Q: The site on this target, a bacterial FHA protein or perhaps one domain of it, mixes greasy side chains with charged and polar groups. An antibody Fv has to cover that surface while making up for the water it strips away. What can substitutions teach about doing so?

The target is: MVLSKVVTTIGKPGVAVASITKRHQGHVLAHVEGPDRPLLNGTPMGESPVPLKHGDRITLAGTEMQFEQG

The starting Fv is: VH: QVQLVQSGAEVRKPGASVTVSCKTSGYKFLAFGVVWVRQAPGQGLEWMGVIYPFDSDTYFAQKFKGRVTLTRDTSTSTVFMELSSLRSDDTAIYYCAREPTVPGGGAEPTGSIFWGQGTLVTVSS VL: DIVMTQSPLSLPVTPGEAASISCRSSQSLLNSNGYNLLDWYLQKPGQSPQLLIYLASNRSTGVPHRFSGSGSGTEFTLKISRVEAEDVGVYYCMQFSDPMTFGQGTKVEIK

The two are predicted to dock like this:
């Protein structure tokens, strides 16, 4: 998935949504909607947004994606 | 249910400062930036800047650098815009909005921006 | 800055007529994922701007099907197939590719 400078949303509204935002120091993942937090490399993320690294795997509502800086 | 509710109208004299608040609800405050846009009477819309509440990272239009300050209070999910050294041509309606978004990773498109109701700031002698 | 140019700036219409508003950008708004980072807003008299069309062609919730958006890259069009009295106001295009700029507005009014 290739990201722009604008906030990118992933997932399905009404089910599970997360956001990925480009900042000065890289990209940040945040939970937006859904009963379960996204998994980051298999581990549930905490309440606060977390930094992403190239190659990180994000699982949202059972669907796995890979973050790639392009 | 996304809501951005702004503070009330303000009157100031030239040279003063003004602060407009923008209280958000209905979404994860830390997940999205809040943009500020203004509209002078009878004029179009003008972007002023954006704040990202997670870390207070900010970007400003060149015209407003040095005069605008954006801050937030995470405990109340509120963003504040302060404009200093006011001039009569700063008379405008000031809007906050949750920043627009783009779908990624096979996501479905959704509506992109949510506006506050606007705050009239009048600068007169 | 990306310059957004709307035409016409004033569009008097008879109810029931079609209307067409164009918007050009000084740079392409097409991102690497195939989305055009361009929205259309309507500002009715005395109101805040309201989203009509997002990402060039998607109608916002509750927007009547008489509104449609098209275009890609640097040229975009908003069409109203049959203008109604409630459609009066100022229409703006807005790009959010870098960072955010608006067209000058197109005032639609009943003649």
């Amino acid at each position: 998935m290739v990201l722009s400078k604008v906030v990118t949303t992933i997932g399905k509204p009404g089910v599970a949504v997360a956001s990925i935002t480009k900042r000065h120091q890289g990209h940040v993942l945040a939970h937006v909607e859904g009963p379960d937090r996204p998994l980051l490399n298999g581990t549930p993320m905490g309440e606060s947004p977390v930094p992403l690294k190239h190659g990180d795997r994000i699982t949202l509502a059972g669907t796995e994606m890979q973050f790639e800086q392009g | 249910q996304v809501q951005l509710v702004q503070s009330g109208a303000e009157v100031r004299k030239p040279g003063a400062s003004v602060t407009v608040s923008c209280k958000t609800s209905g979404y994860k405050f830390l997940a999205f930036g809040v943009v500020w846009v203004r509209q002078a009477p009878g004029q179009g819309l003008e972007w002023m800047g954006v704040i990202y509440p997670f870390d207070s990272d900010t970007y400003f239009a060149q015209k407003f650098k040095g005069r605008v300050t954006l801050t937030r209070d995470t405990s109340t999910s509120t963003v504040f815009m302060e404009l200093s050294s006011l001039r009569s041509d700063d008379t405008a309606i000031y809007y906050c909005a949750r920043e627009p978004t783009v779908p990624g990773g096979g996501a479905e498109p959704t509506g992109s921006i949510f506006w506050g109701q606007g705050t009239l700031v009048t600068v007169s002698s | 800055d990306i310059v957004m140019t709307q035409s016409p700036l004033s569009l008097p219409v008879t109810p029931g007529e079609a209307a067409s508003i164009s918007c050009r950008s000084s740079q392409s708004l097409l991102n690497s994922n195939g989305y055009n980072l361009l929205d259309w807003y309507l500002q009715k008299p005395g109101q805040s701007p309201q989203l009509l069309i997002y990402l060039a062609s998607n109608r916002s919730t509750g927007v009547p099907h008489r509104f449609s958006g098209s275009g890609s890259g640097t040229e975009f069009t908003l069409k109203i197939s049959r203008v109604e009295a409630e459609d009066v106001g100022v229409y703006y295009c807005m790009q959010f590719s870098d960072p955010m700029t608006f067209g000058q507005g197109t005032k639609v009014e009943i003649k």

A: They show which chemistry each position is predicted to prefer. Every binding verdict here, like every structure, comes from computation rather than measurement. HC and LC mark the binder's heavy and light chains, and unprefixed residues are the target's. Numbering runs sequentially along each chain, and each step is compared with the baseline, the best design so far.

Q: Is the LC N31Q variant a stronger or weaker binder than the start?

A: Neither; it is predicted to be about on par. This CDR-L1 residue keeps its amide and grows by one carbon. Neither design can be placed reliably on the target, and the start remains the baseline.

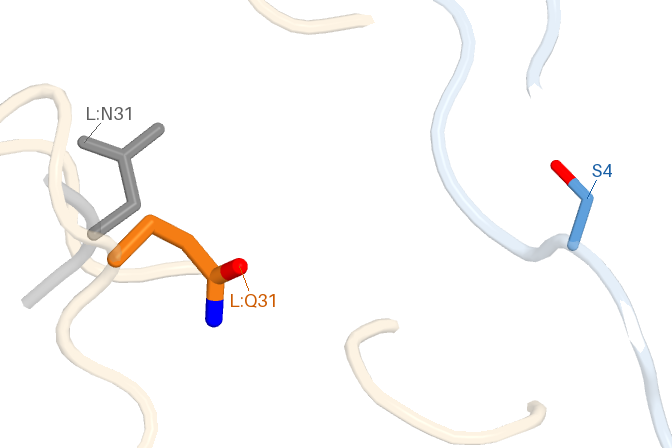
LC N31Q near target S4, with the old side chain gray, the new one orange and the target blue. In every panel, a dashed line is a polar contact in that particular model; some don't hold up in repeat predictions, and the text doesn't count them.

Q: Does HC D57F+V102D damage the interface?

A: Yes, predicted binding suffers. CDR-H2 trades an acid for an aromatic ring, while CDR-H3 trades a hydrophobic group for an acid. Without a dependable pose, neither can be singled out.

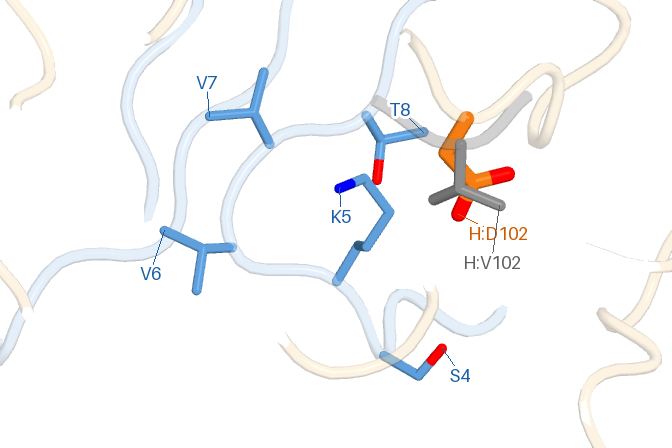
HC V102D with target S4, K5, V6, V7 and T8.

Q: In which direction does HC D55L shift affinity?

A: Downward, by prediction. Leucine removes a negative charge from CDR-H2, so the acid may be useful, though the placement is too uncertain to name a partner.

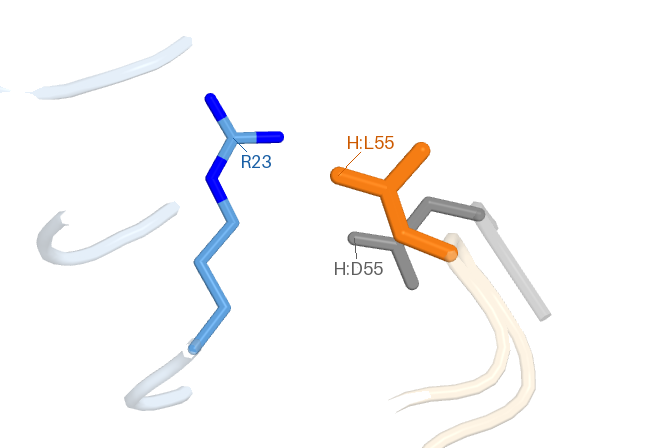
HC D55L with target R23.

Q: Does HC F32Y+D55N+E99P reduce the binder's hold?

A: Yes, the modelled hold is reduced. The step adds a hydroxyl to CDR-H1, removes two acids and constrains the CDR-H3 backbone with proline. No trustworthy contacts say which matters.

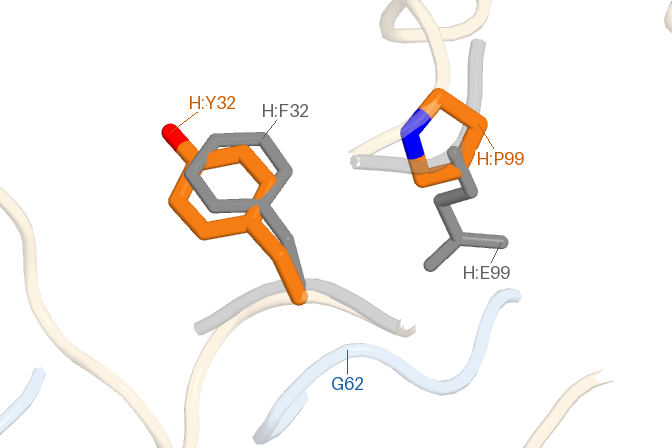
HC F32Y+E99P with target G62, the old binder laid onto the new pose.

Q: Is HC D57E stronger or weaker than the baseline?

A: About level, as computed. The charge survives on a longer side chain, the binding geometry stays unresolved, and the substitution is not kept.

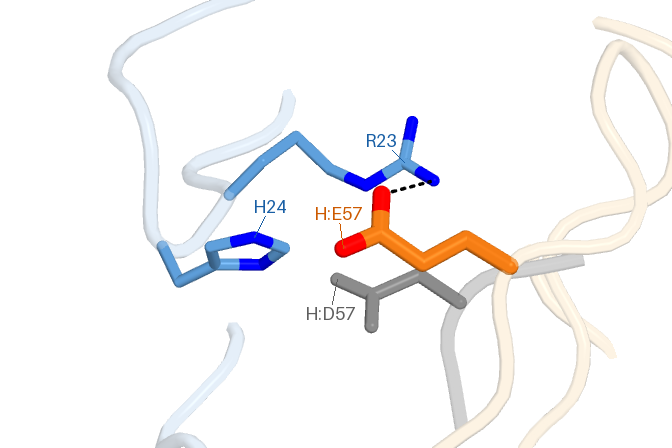
HC D57E with target R23 and H24.

Q: Does HC D55T harm the interface?

A: Yes, binding is expected to suffer. Small, polar threonine falls short here just as leucine does, which suggests that the carboxylate itself is missed. The pose is still uncertain.

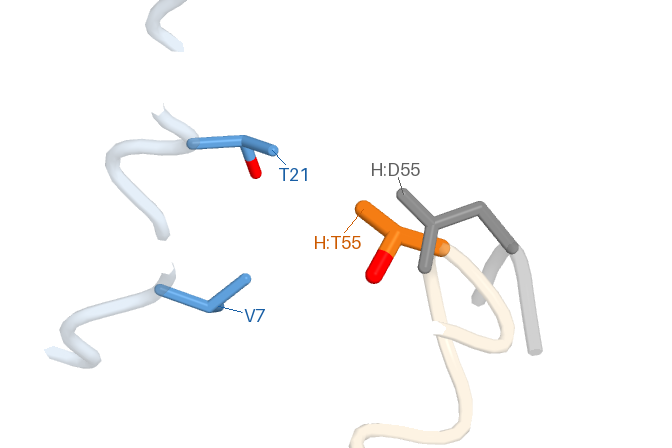
HC D55T with target V7 and T21, the old binder laid onto the new pose.

Q: Which way does HC L30I move affinity?

A: Neither way; predicted affinity is about unchanged. Moving the branch point of this CDR-H1 side chain does not settle the pose, and the baseline stands.

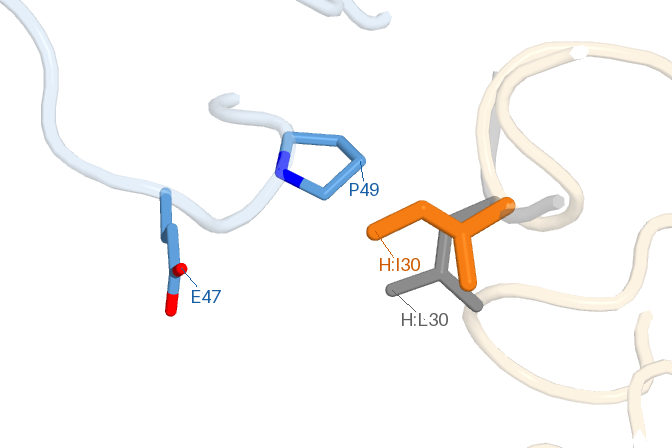
HC L30I with target E47 and P49.

Q: Does HC F32L loosen the hold on the target?

A: No, the predicted hold becomes far firmer, and this is the new baseline. The Fv now adopts a well-defined pose, with HC L32 of CDR-H1 resting against V7 and V32. Leucine stays hydrophobic but is smaller and more flexible than phenylalanine, so it plausibly fits against these valines where the ring cannot.

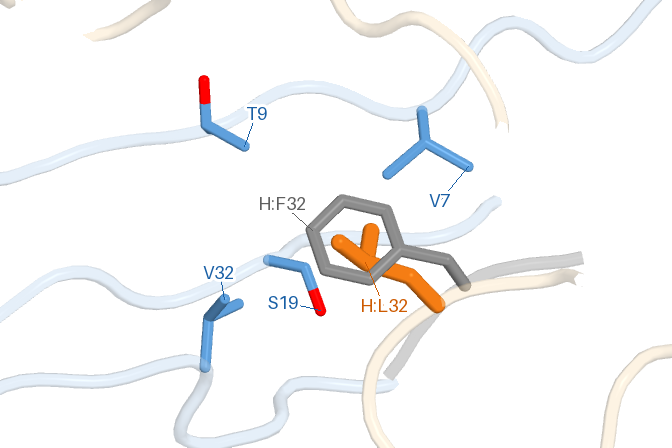
HC F32L with target V7, T9, S19 and V32.

Q: On this baseline, is HC L30I a stronger or weaker binder?

A: Weaker, by prediction, so leucine stays. Both isomers touch P49, but with isoleucine HC L32 loses its contact with V7. Branching next to the backbone may nudge the loop out of place, a cost that might not show in a design without a settled pose.

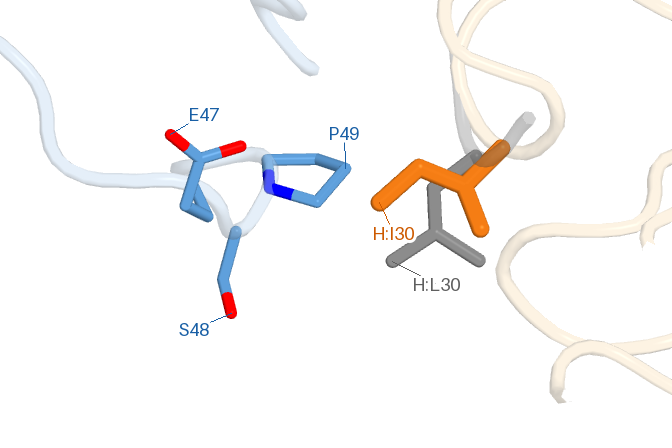
HC L30I with target E47, S48 and P49.

Q: Does HC K28N+Y52F+D57E damage the interface?

A: No, predicted binding benefits, and all three carry forward. HC K28 lies against H31 and V32 and forms a salt bridge with E47. Asparagine gives up that bridge and the H31 packing, but hydrogen-bonds to the backbones of H31 and E47, keeping both the packing and the backbone pairing with V32. A short amide may suit this stretch of accessible backbone.

HC F52 meets R23 as the tyrosine does, while HC E57 keeps the salt bridge to R23 and adds a hydrogen bond to H24. The gain belongs to the set as a whole.

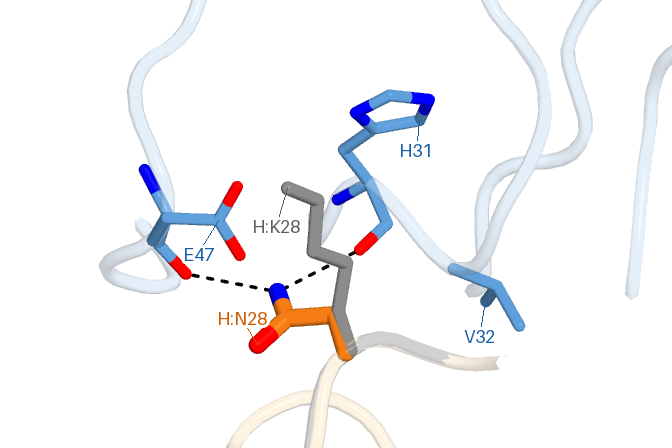
HC K28N with target H31, V32 and E47.

Q: In which direction does HC D55Y+T101L shift affinity?

A: Sharply downward, as modelled. Tyrosine touches R23 but cannot replace the salt bridge from HC D55. HC T101 contacts V7 and T9, whereas leucine reaches only T9. Elsewhere HC L32 leaves V7, HC V102 leaves V6, and HC F52 moves from R23 to V6 and V7. A new salt bridge from HC R98 to E33 apparently cannot offset the disruption, which either substitution could cause.

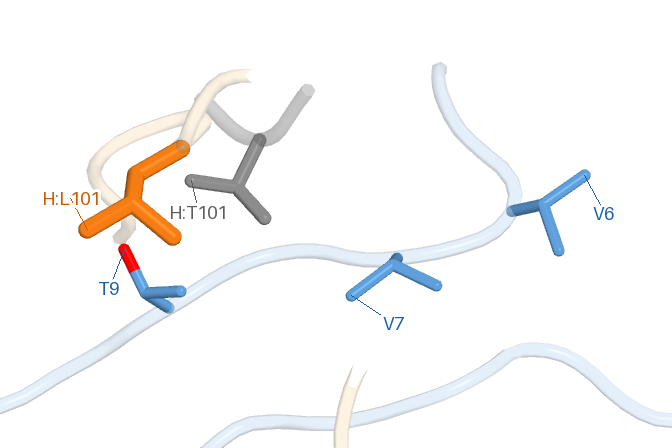
HC T101L with target V6, V7 and T9.

Q: Does HC E99Q + LC P99D reduce the hold?

A: No, the computed hold becomes firmer, and both join the baseline. HC Q99 keeps the glutamate's contact with V7 and adds a hydrogen bond to the K5 backbone; an amide can donate such bonds, which a carboxylate cannot. In CDR-L3, the proline's contact with target L3 gives way to packing and a salt bridge between aspartate and K5.

HC F52 and HC Y59 also close on K5, and HC F54 reaches T21. Lost are the HC E57 bridge to R23 and the V6 contacts of HC V102 and LC F96. Better enclosure of K5 may explain the pair's net gain.

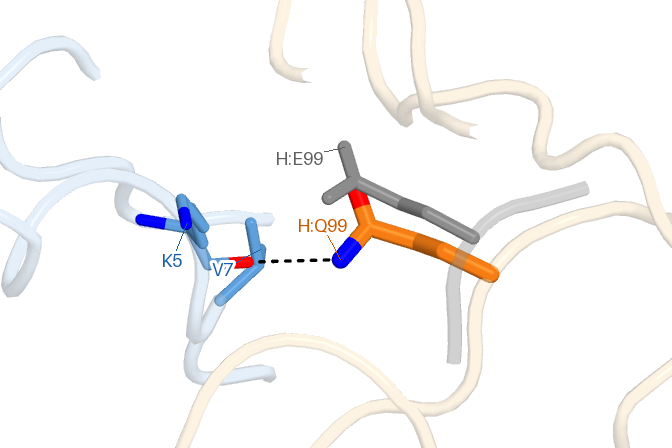
HC E99Q with target K5 and V7.

Q: Is the HC Y27P+D55E variant stronger or weaker?

A: Far weaker, by prediction. HC Y27 leans on V32, whereas proline only grazes V32 and E33 and restricts the loop's backbone. HC E55 retains the R23 salt bridge, yet neighbouring HC F54 loses T21 and R23, and HC T101 loses its hydrogen bond to T9. HC E57 and HC Y59 do gain contacts with H24. The missing ring, the longer acid or both could be responsible.

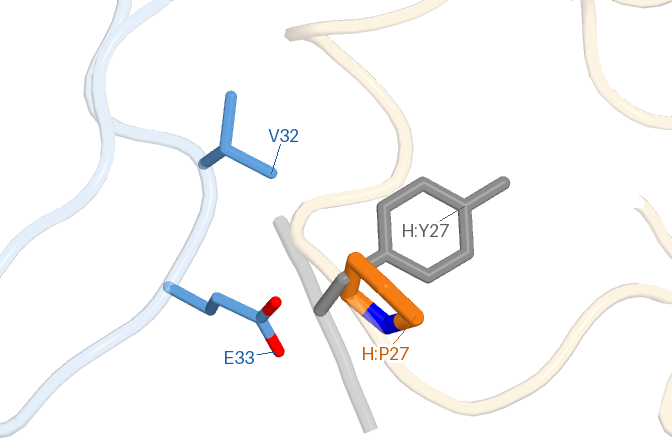
HC Y27P with target V32 and E33.

Q: Does HC G105F + LC N31H+M100I hurt the interface?

A: No, binding is predicted to hold about level, and the baseline stays. HC G105 only brushes I10, and phenylalanine finds no lasting partner. Neither LC position engages the target steadily, before or after. HC V102 regains V6 while HC T101 loses its hydrogen bond to T9, so that bond alone seems dispensable.

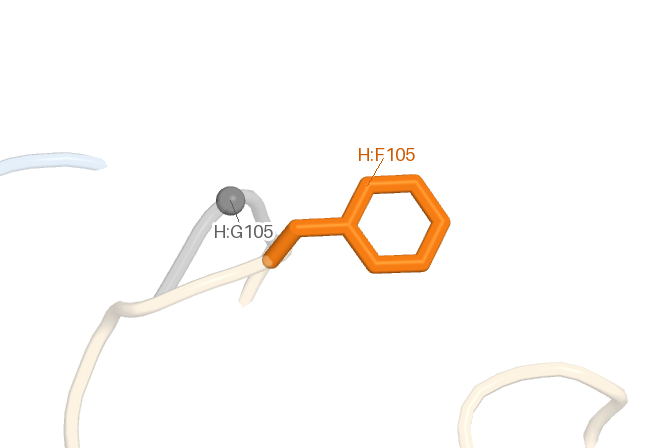
HC G105F, with no target residue close enough to be drawn.

Q: Which way does HC D55G + LC D98F move affinity?

A: Predicted affinity drops steeply. Glycine removes the salt bridge to R23, and LC F98 merely skims S4 where the aspartate skims K5. LC S97 gains a backbone hydrogen bond to S4, but HC Q99 loses its K5 bond and V7 contact, and the HC T101 bond to T9 goes too. Losing the HC acid fits the earlier single substitutions there, although the LC change may contribute.

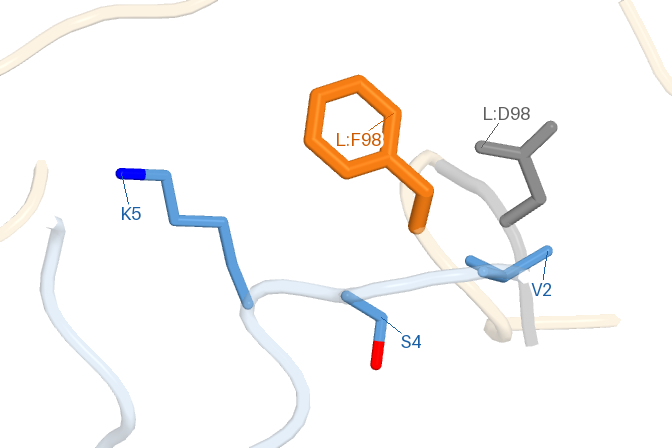
LC D98F with target V2, S4 and K5.

Q: Does HC E108P+S112T + LC S97G weaken the hold?

A: No, the modelled hold is essentially unaffected, and none is kept. All three sit at the margins before and after: HC position 108 grazes G11, LC position 97 grazes V6, and HC position 112 has no steady partner. HC T110 gains V17 and HC V102 loses T8. The K5 salt bridge passes from LC D99 to LC D98, suggesting that either acid can serve.

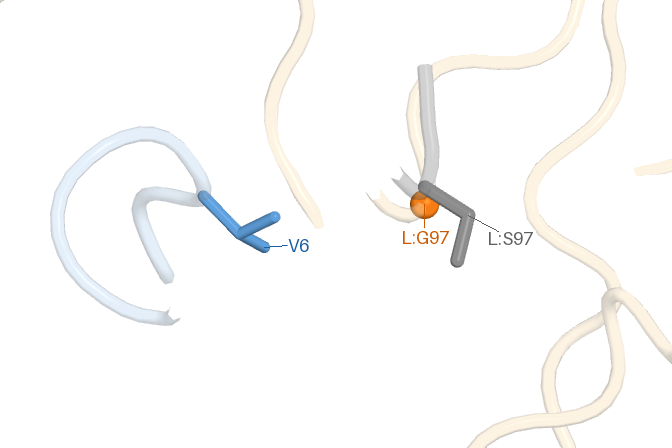
LC S97G with target V6.

Q: Is HC A31Y+E57W+G104S stronger or weaker than the baseline?

A: Far weaker, as computed, and the Fv can no longer be placed reliably. In the baseline, HC A31 nestles against V32 and makes a backbone hydrogen bond with S19, HC G104 pairs backbone to backbone with T9, and HC E57 scarcely reaches R23. Enlarging either small residue could prevent that close approach, but the bulky tryptophan cannot be ruled out.

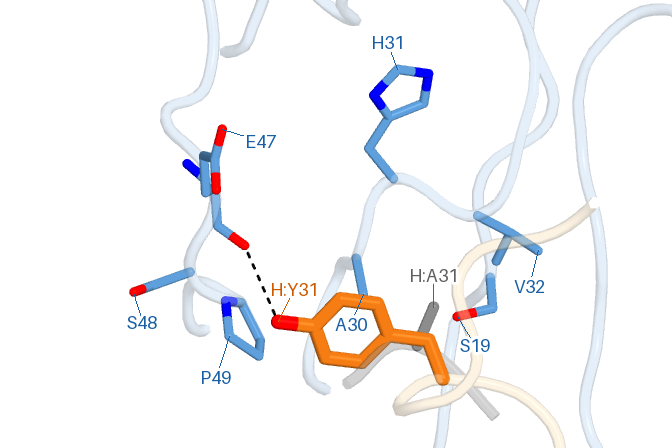
HC A31Y with target S19, A30, H31, V32, E47, S48 and P49.

Q: Which design comes out best overall?

A: The one carrying HC K28N+F32L+Y52F+D57E+E99Q + LC P99D. It is predicted to bind far better than the start, with a confidently modelled interface.

Its sequence is: VH: QVQLVQSGAEVRKPGASVTVSCKTSGYNFLALGVVWVRQAPGQGLEWMGVIFPFDSETYFAQKFKGRVTLTRDTSTSTVFMELSSLRSDDTAIYYCARQPTVPGGGAEPTGSIFWGQGTLVTVSS VL: DIVMTQSPLSLPVTPGEAASISCRSSQSLLNSNGYNLLDWYLQKPGQSPQLLIYLASNRSTGVPHRFSGSGSGTEFTLKISRVEAEDVGVYYCMQFSDDMTFGQGTKVEIK

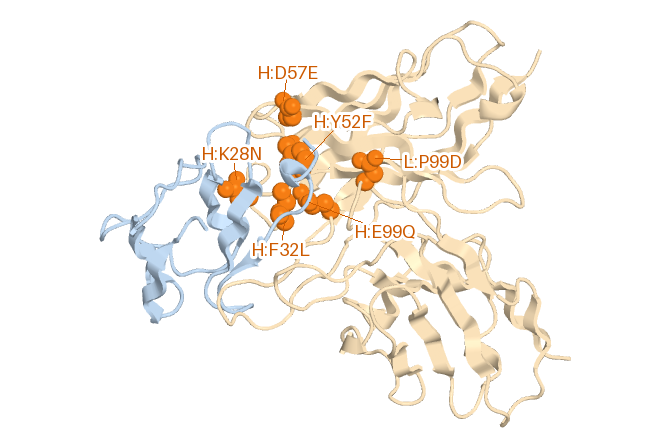
The whole final complex, with the target pale blue, the binder pale orange and side chains that differ from the start as orange spheres.

Q: What does this target want from a binder?

A: The predictions favor closely fitted hydrophobic contact with V7 and V32, above all leucine rather than phenylalanine at HC position 32, the only gain traced to a single substitution. Around it, HC Y27 and small HC A31 cover V32, HC L30 meets P49, and the HC N28 amide bonds to target backbone. In CDR-H3, HC T101 lies against V7 and T9, while HC V102 and HC G104 pair with the backbone of that stretch.

They also favor an acid with aromatic neighbours at both R23 and K5. R23 takes HC D55 alongside HC F52 and HC F54. K5 takes LC D99, HC F52 and HC Y59, with the HC Q99 amide at its backbone.

The clearest thing to avoid is replacing HC D55, since every variant that does so is predicted to bind worse. Isoleucine at HC position 30 is also disfavored once the pose is settled. Less certainly, because they appear only in combinations, the predictions disfavor proline at HC position 27 and added bulk at HC positions 31, 101 and 104.